Target, a bacterial CdiA-CT RNase A domain-containing protein from Nocardiopsaceae bacterium YIM 96095 (possibly a single domain of it): MGGHTLDRHVGKDVEWLRRRAERDDLPQASSFTDQRTAEIAISNSLARNQNRIDNWINDADDAGQLVISKDPAGGNVGPIVRRDGSVKDGRKVTIVLRKDPNSDTGYRVHTAYPDK

Starting design, a 93-residue minibinder: NEKDKLAEKAAQILVKKALEKLKNFKSDKSLKRDLAEIFLKILEERAGIVSKEVKKIADRAADKAVEFLKKGDEDELLELAYSWFDYLIEKYQ

A model of the two together, with the target as the first chain:
Amino acid sequence: MGGHTLDRHVGKDVEWLRRRAERDDLPQASSFTDQRTAEIAISNSLARNQNRIDNWINDADDAGQLVISKDPAGGNVGPIVRRDGSVKDGRKVTIVLRKDPNSDTGYRVHTAYPDK
Amino acid sequence: NEKDKLAEKAAQILVKKALEKLKNFKSDKSLKRDLAEIFLKILEERAGIVSKEVKKIADRAADKAVEFLKKGDEDELLELAYSWFDYLIEKYQ
Repeated sequence: MGGHTLDRHVGKDVEWLRRRAERDDLPQASSFTDQRTAEIAISNSLARNQNRIDNWINDADDAGQLVISKDPAGGNVGPIVRRDGSVKDGRKVTIVLRKDPNSDTGYRVHTAYPDK
Repeated sequence: NEKDKLAEKAAQILVKKALEKLKNFKSDKSLKRDLAEIFLKILEERAGIVSKEVKKIADRAADKAVEFLKKGDEDELLELAYSWFDYLIEKYQ
């Protein structure tokens, strides 16, 4: 689960997220509270979406990423900082998957973050 | 919900079209113009969104999109695109 999720979306505080939203010209930026929170939220969402992931993996003509957007997380998984300065609780998770023929599952989590 | 799926699809389409434009890369300026145009066309065609404010957002987003696309950072490009489509669809629909 490393990759961009750890870099930008785990353990980041509000000030860091505000700077990232400005730097990368994003309407918002968010982070899981910590690594364990991220792992639980992501694992649960992948399990709930396994049929969709299987269909995407087996579609040999689809070389793109899969976005699982705004999947309920069952609680607050970390802050969302909006460009207007407001801070919201992230109670959903958005996950971006990339195909990876070298992994046991055929895919990897490229990034994931709390969403509203 | 339908708005979430619209933003997902719009972002996937943008990344695909952006990669096609990179194959014919001429200059940063022309790539930025093409990406801004793609962003705006997707918003109009799939969400019915057209405004002067959205045009300004597309121009700025295209600058970052060029940066990510040239680095080969397709997943950062997808996050950028999804984030702005999600925001704009929520705000203007």

The site spanned a stretch of target strand from Leu66 to Lys70, neighbouring strand residues such as Val96, His110 and Tyr113, and a helix and loop running from Arg20 to Pro27. The binder's helix 1 lay against the Leu66 to Lys70 strand, helix 3 sat beside the target's Asp24 and Asp25, and helix 4 ran across the site. Nothing here was measured: every structure and every effect on binding is a prediction.

Each mutant was built on and compared with the reference, the best design up to that point. Substituted residues belong to the binder, and the partners they touched belong to the target.

The first mutant was Asp4Asn, in helix 1, where the aspartate lay against the target's Lys70 and formed a salt bridge with it. In a word, the prediction was better, and this mutant became the reference. Asn4 still rested on Lys70 but gave up the charge pairing, so the contacts did not explain the gain.

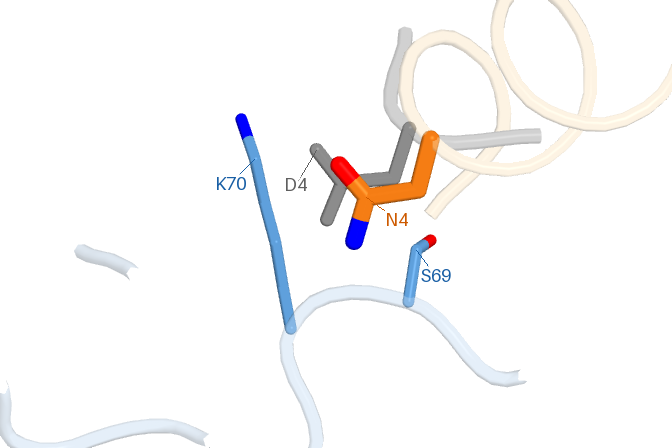
Asp4Asn beside Ser69 and Lys70, with the old side chain in gray, the new one in orange and target residues in blue. Throughout, dashed lines are the polar contacts of just the one model drawn; a bond that most other predictions lack is treated as absent in the text.

Glu8Met and Glu79Trp came together. Glu8, in helix 1, paired with Arg52, touched Val67 and hydrogen bonded to both the backbone and side chain of Ser69. Glu79, in helix 4, paired with Arg20, hydrogen bonded to His9 and lay against Tyr113. This mutant was predicted to be a worse binder than the reference and was dropped. Met8 touched Val67 and Val96, while Trp79 lay among Arg8, His9, Leu26 and Tyr113. Nonpolar contact apparently could not replace the salt bridges and hydrogen bonds, though the two losses could not be separated.

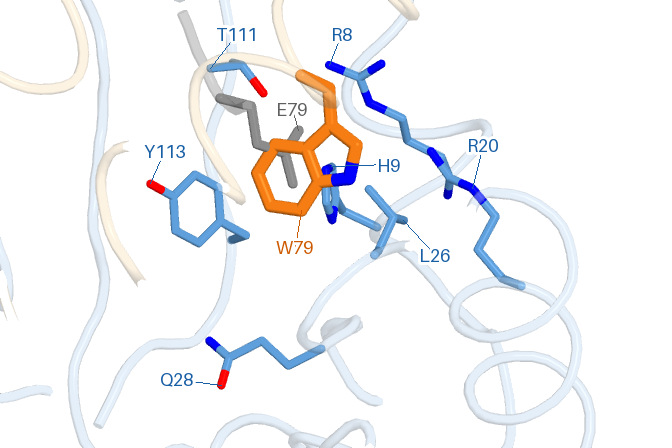
Glu79Trp among the target's Arg8, His9, Arg20, Leu26 and Tyr113.

Phe68Asn and Tyr82Ile replaced two aromatic rings, one in helix 3 resting on Asp24 and one in helix 4 resting on Ser69. The pair was predicted to hurt binding badly and was discarded. No reliable bound arrangement emerged, leaving no new contacts to examine. Either ring may have supported the interface or the binder's own fold.

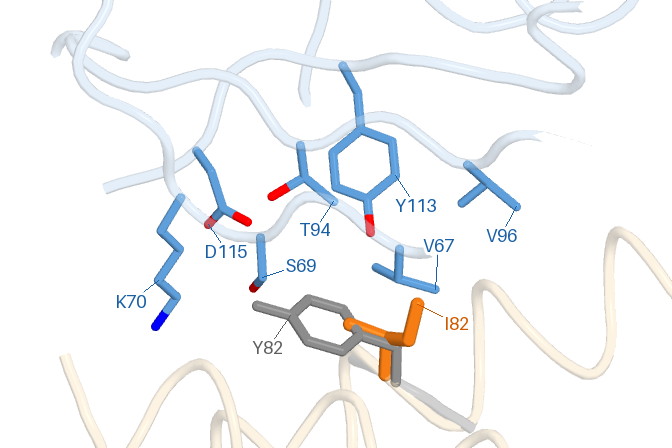
Tyr82Ile near the target's Val67, Ser69, Thr94 and Tyr113.

Arg60Gly was combined with Leu78Met. Arg60, in helix 3, formed a salt bridge with Asp25 but also sat near the positive charge of the target's Arg83. Leu78, in helix 4, nestled against Gln65, Val67 and Val96. The predicted result was far better, and both substitutions entered the reference. Gly60 only grazed Asp25, which now formed a hydrogen bond with the backbone of the binder's Ala61, and Met78 kept the same partners as leucine. Removing the arginine may have relieved repulsion and let helix 3 settle closer, or the flexible methionine may have fitted the valines better; neither was tested alone.

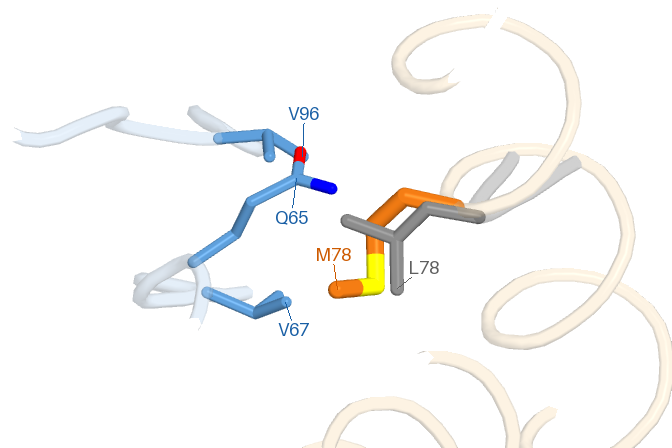
Leu78Met against the target's Gln65, Val67 and Val96.

Glu8Gln and Asp75Tyr each removed a negative charge. Glu8 held Arg52 and Ser69, while Asp75, in helix 4, paired with the target's Arg8 and touched Thr5 and His110. The mutant was modelled as a far worse binder than the reference and was not kept. Gln8 hydrogen bonded to Arg52 and the Val67 backbone but lost the salt bridge and Ser69. Tyr75 lay on Arg8 and His110, and the binder's Met78 came away from both valines. Weaker anchoring of helix 1, or a bulky ring propping up helix 4, could account for this.

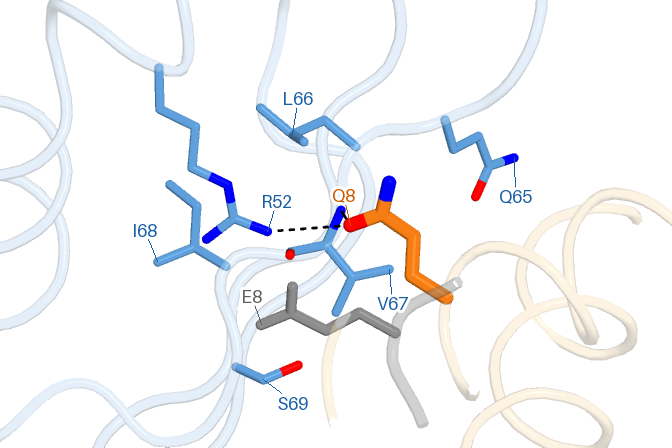
Glu8Gln beside the target's Arg52 and the stretch from Gln65 to Ser69.

Glu8Ser and Lys64Asn shortened two charged residues: the glutamate bridging Arg52 and Ser69, and a helix 3 lysine that paired with Asp24, touched Asp25 and hydrogen bonded to the Arg23 backbone. Together they were predicted to weaken binding greatly, so the reference stood. The complex could not be modelled with confidence. Short, neutral side chains plausibly failed to reach those partners, but the share of each was unknown.

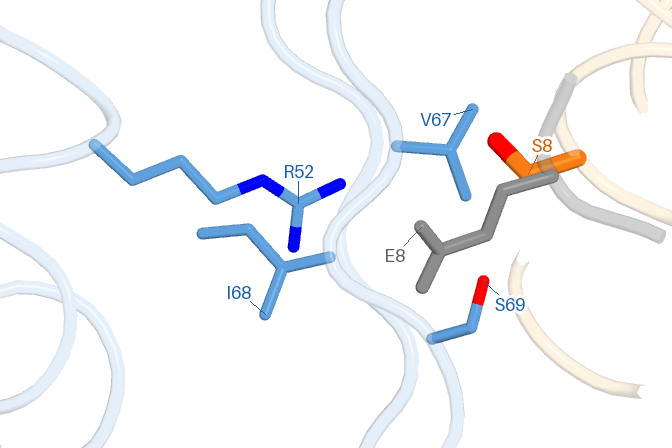
Glu8Ser near the target's Arg52, Val67, Ile68 and Ser69.

Asp75Thr and Leu80Arg both lay in helix 4, where Asp75 met Thr5, Arg8 and His110, and Leu80 rested on Leu26. The prediction, in short, was worse, and neither was retained. Thr75 touched Gln65, Arg98 and His110, while Arg80 traded Leu26 for a hydrogen bond to the Asp24 backbone. The binder's Ala61 and Lys64 lost their hydrogen bonds to the target, suggesting that helix 3 had been unseated, perhaps by the long arginine.

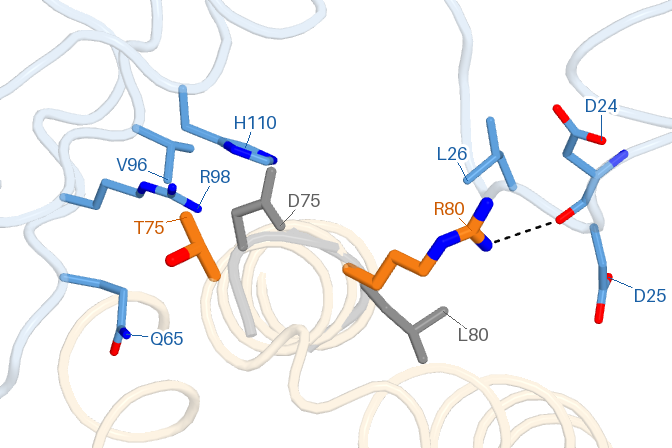
Asp75Thr and Leu80Arg, with the old binder laid onto the new pose, near the target's Asp24, Leu26, Gln65, Arg98 and His110.

Trp84His changed a helix 4 residue that covered Asp25, Leu26 and Pro27 and hydrogen bonded to the Asp25 backbone. This mutant was predicted to bind far less well than the reference and was rejected. His84 kept the hydrogen bond and still touched Asp25 and Pro27, but no longer reached Leu26. The broad nonpolar face of tryptophan therefore seemed to supply something the hydrogen bond alone could not.

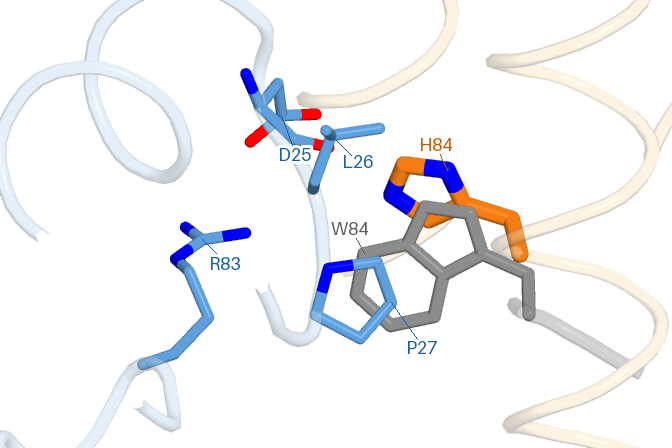
Trp84His over the target's Asp25, Leu26 and Pro27.

Asp75Ala and Glu76Ala trimmed adjacent acids in helix 4. Both paired with the target's Arg8; Asp75 also touched Thr5 and His110, and Glu76 paired with Arg20 while lying near the like charge of Asp24. The double substitution was predicted to help binding and was carried forward. Ala75 fitted against His110 and Thr111, and Ala76 made little contact. The binder's Asp73 took over the pairing with Arg8, and its Glu79 gained contact with Leu26. The two acids may have been dispensable, their removal easing crowding or repulsion.

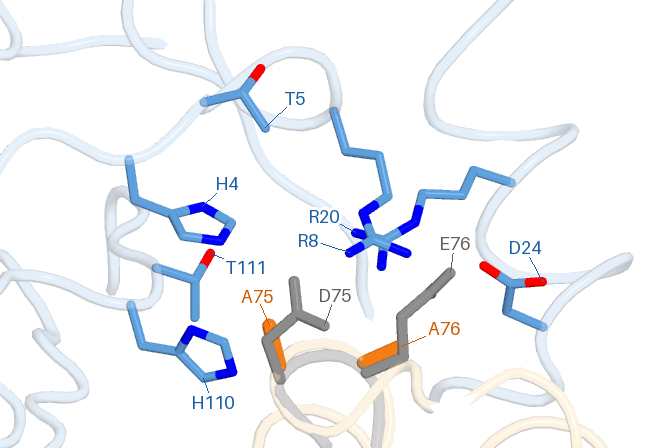
Asp75Ala and Glu76Ala near the target's Arg8, Arg20, Asp24, His110 and Thr111.

Asn4Leu revisited helix 1, where the asparagine by now hydrogen bonded to Ser69 as well as touching Lys70. The computed effect was essentially neutral, and Asn4 stayed. Leu4 kept only the contact with Lys70, implying that these hydrogen bonds added little or that nonpolar contact made up for them.

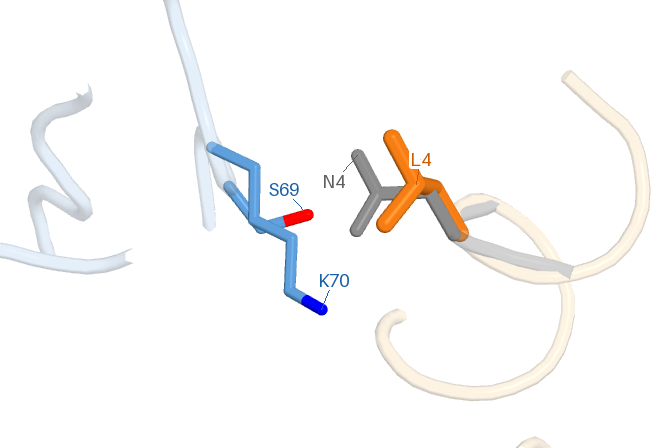
Asn4Leu beside the target's Ser69 and Lys70.

Glu79Asp shortened by one carbon the acid that bonded to His9 and Arg20 and lay against Leu26 and Tyr113. The mutant was expected to be a far worse binder than the reference and was set aside. Asp79 kept both polar partners but lost Leu26 and Tyr113, and the binder's Gln12 and Tyr82 lost hydrogen bonds to Val67 and Ser69. Holding the same partners with a shorter side chain probably pulled the binder out of position.

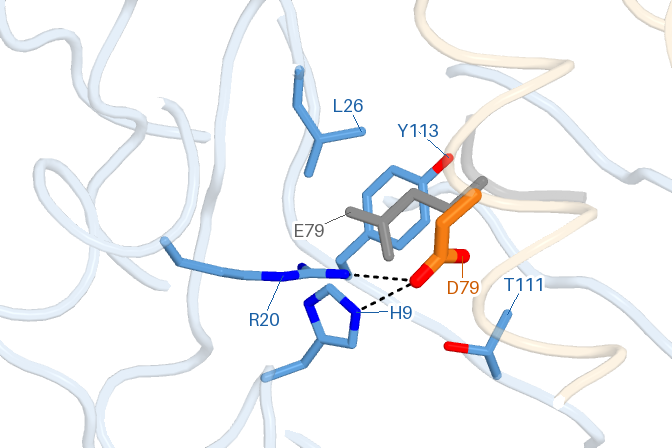
Glu79Asp among the target's His9, Arg20, Leu26 and Tyr113.

Lys64Glu reversed the charge of the residue touching Arg23, Asp24 and Asp25, while Ala75His enlarged the one against His110 and Thr111. The combination was predicted to damage binding severely and was not adopted. The binder docked differently, with Glu64 only brushing Val67 and His75 over at Pro27 and Gln28. Repulsion from the two aspartates, crowding at position 75, or both could have disfavoured the original arrangement.

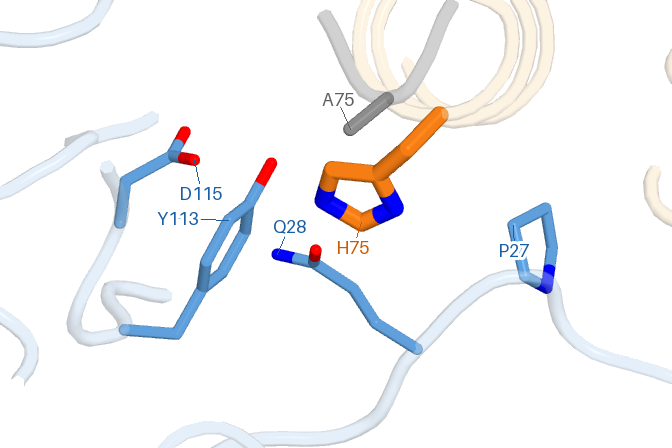
Ala75His, with the old binder laid onto the new pose, near the target's Pro27, Gln28, Tyr113 and Asp115.

Asp86Ala removed a helix 4 acid that paired with Lys70 but also lay near Asp115. The prediction amounted to no real change, and the reference kept Asp86. Ala86 made scant contact with Lys70. The lost attraction and the relieved repulsion may have roughly cancelled.

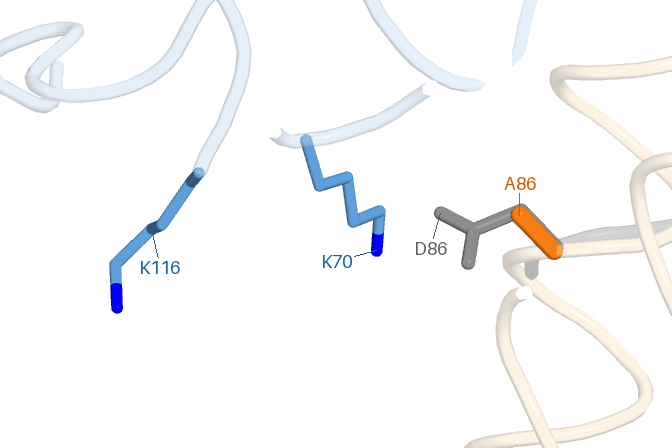
Asp86Ala near the target's Lys70 and Lys116.

Tyr82Lys replaced the ring that now lay across Val67, Ser69 and Thr94 and hydrogen bonded to Ser69. This mutant was a worse predicted binder than the reference, so tyrosine remained. Lys82 kept Val67 and the bond to Ser69 but missed Thr94, and the binder's Glu8 lost a hydrogen bond to Ser69. A thin, charged chain likely covered this surface less well than a flat ring.

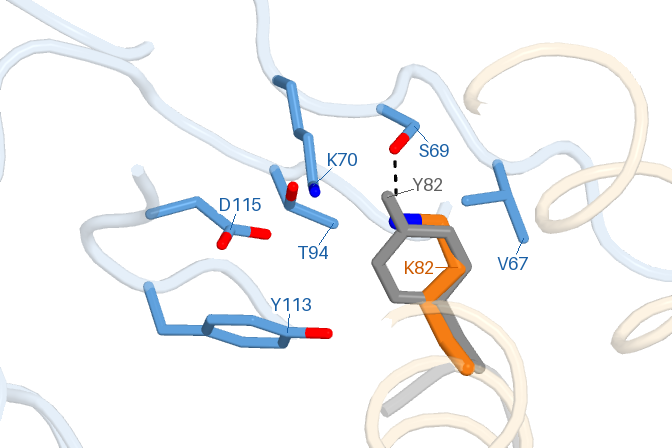
Tyr82Lys over the target's Val67, Ser69 and Thr94, with Lys70 nearby.

Glu8Asp and Lys64Arg preserved charge at two positions, one bonded to Arg52 and Ser69 and the other to the Arg23 backbone. They were predicted to hurt binding and were left out. Asp8 kept Arg52 and the Ser69 side chain but lost the Ser69 backbone, while Arg64 touched Asp24 and Asp25 without bonding to Arg23. Geometry seemed to matter beyond charge at one position or both.

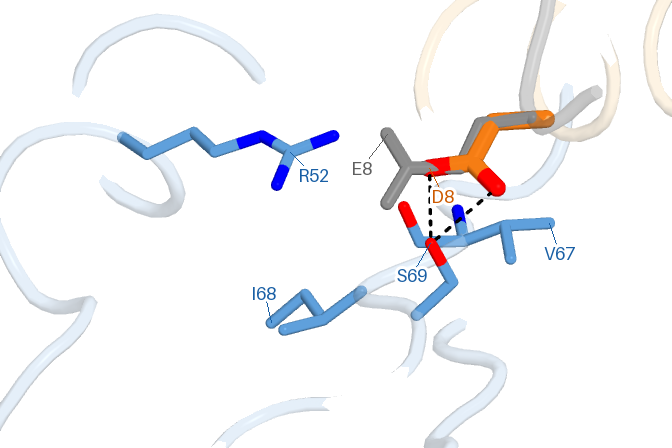
Glu8Asp beside the target's Arg52, Val67, Ile68 and Ser69.

Lys64Tyr and Trp84Tyr altered two residues facing the target's Arg23 to Pro27 stretch, the lysine at its start and the tryptophan over Asp25, Leu26 and Pro27. The prediction came out worse, and the reference was unchanged. Tyr64 touched both aspartates but lost Arg23. Tyr84 added a hydrogen bond to Asp25 yet, like histidine, missed Leu26, and the binder's Ala61 lost its bond to Asp25. Any of these losses could have contributed.

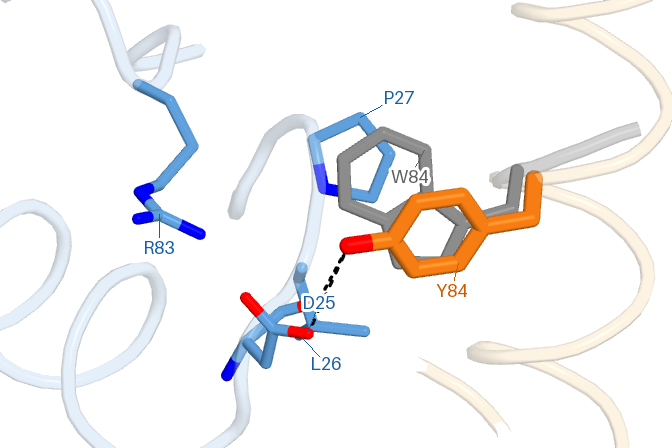
Trp84Tyr over the target's Asp25, Leu26 and Pro27.

The best design overall carried Asp4Asn, Arg60Gly, Asp75Ala, Glu76Ala and Leu78Met. It was predicted to bind far better than the starting design, with a confidently modelled interface.

Final design: NEKNKLAEKAAQILVKKALEKLKNFKSDKSLKRDLAEIFLKILEERAGIVSKEVKKIADGAADKAVEFLKKGDEAALMELAYSWFDYLIEKYQ

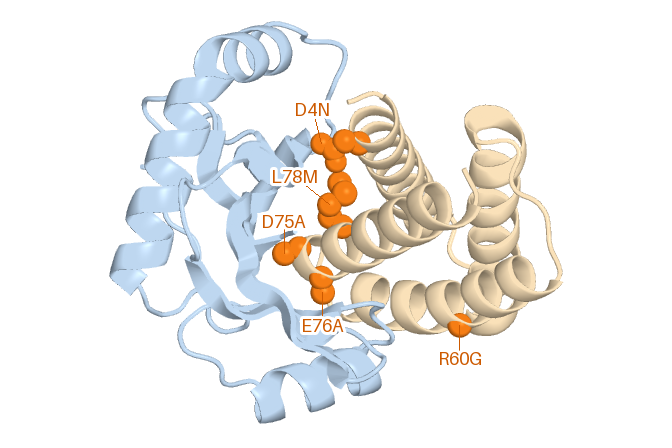
The final complex, with the target in pale blue, the binder in pale orange and side chains that differ from the start as orange spheres.

Against this target, the predictions favoured three binder residues most clearly, each tested alone: a full-length glutamate at 79 reaching His9 and Arg20 while lying on Leu26 and Tyr113, a tryptophan at 84 covering Asp25 to Pro27, and a tyrosine at 82 across Val67, Ser69 and Thr94. Paired substitutions also pointed, less firmly, to glutamate at 8 for Arg52 and Ser69, lysine at 64 beside Arg23 to Asp25, and nonpolar residues at 78 and 80 for the two valines and Leu26. Small residues at 60, 75 and 76 featured in improved designs, position 4 did well with an uncharged side chain, and position 86 tolerated losing its acid. The predictions argued against shortening or neutralising the anchoring glutamates, shrinking the aromatic rings or, more tentatively, adding bulk at 75. They also suggested that a salt bridge need not be preserved when the same side chain lies beside a like charge on the target.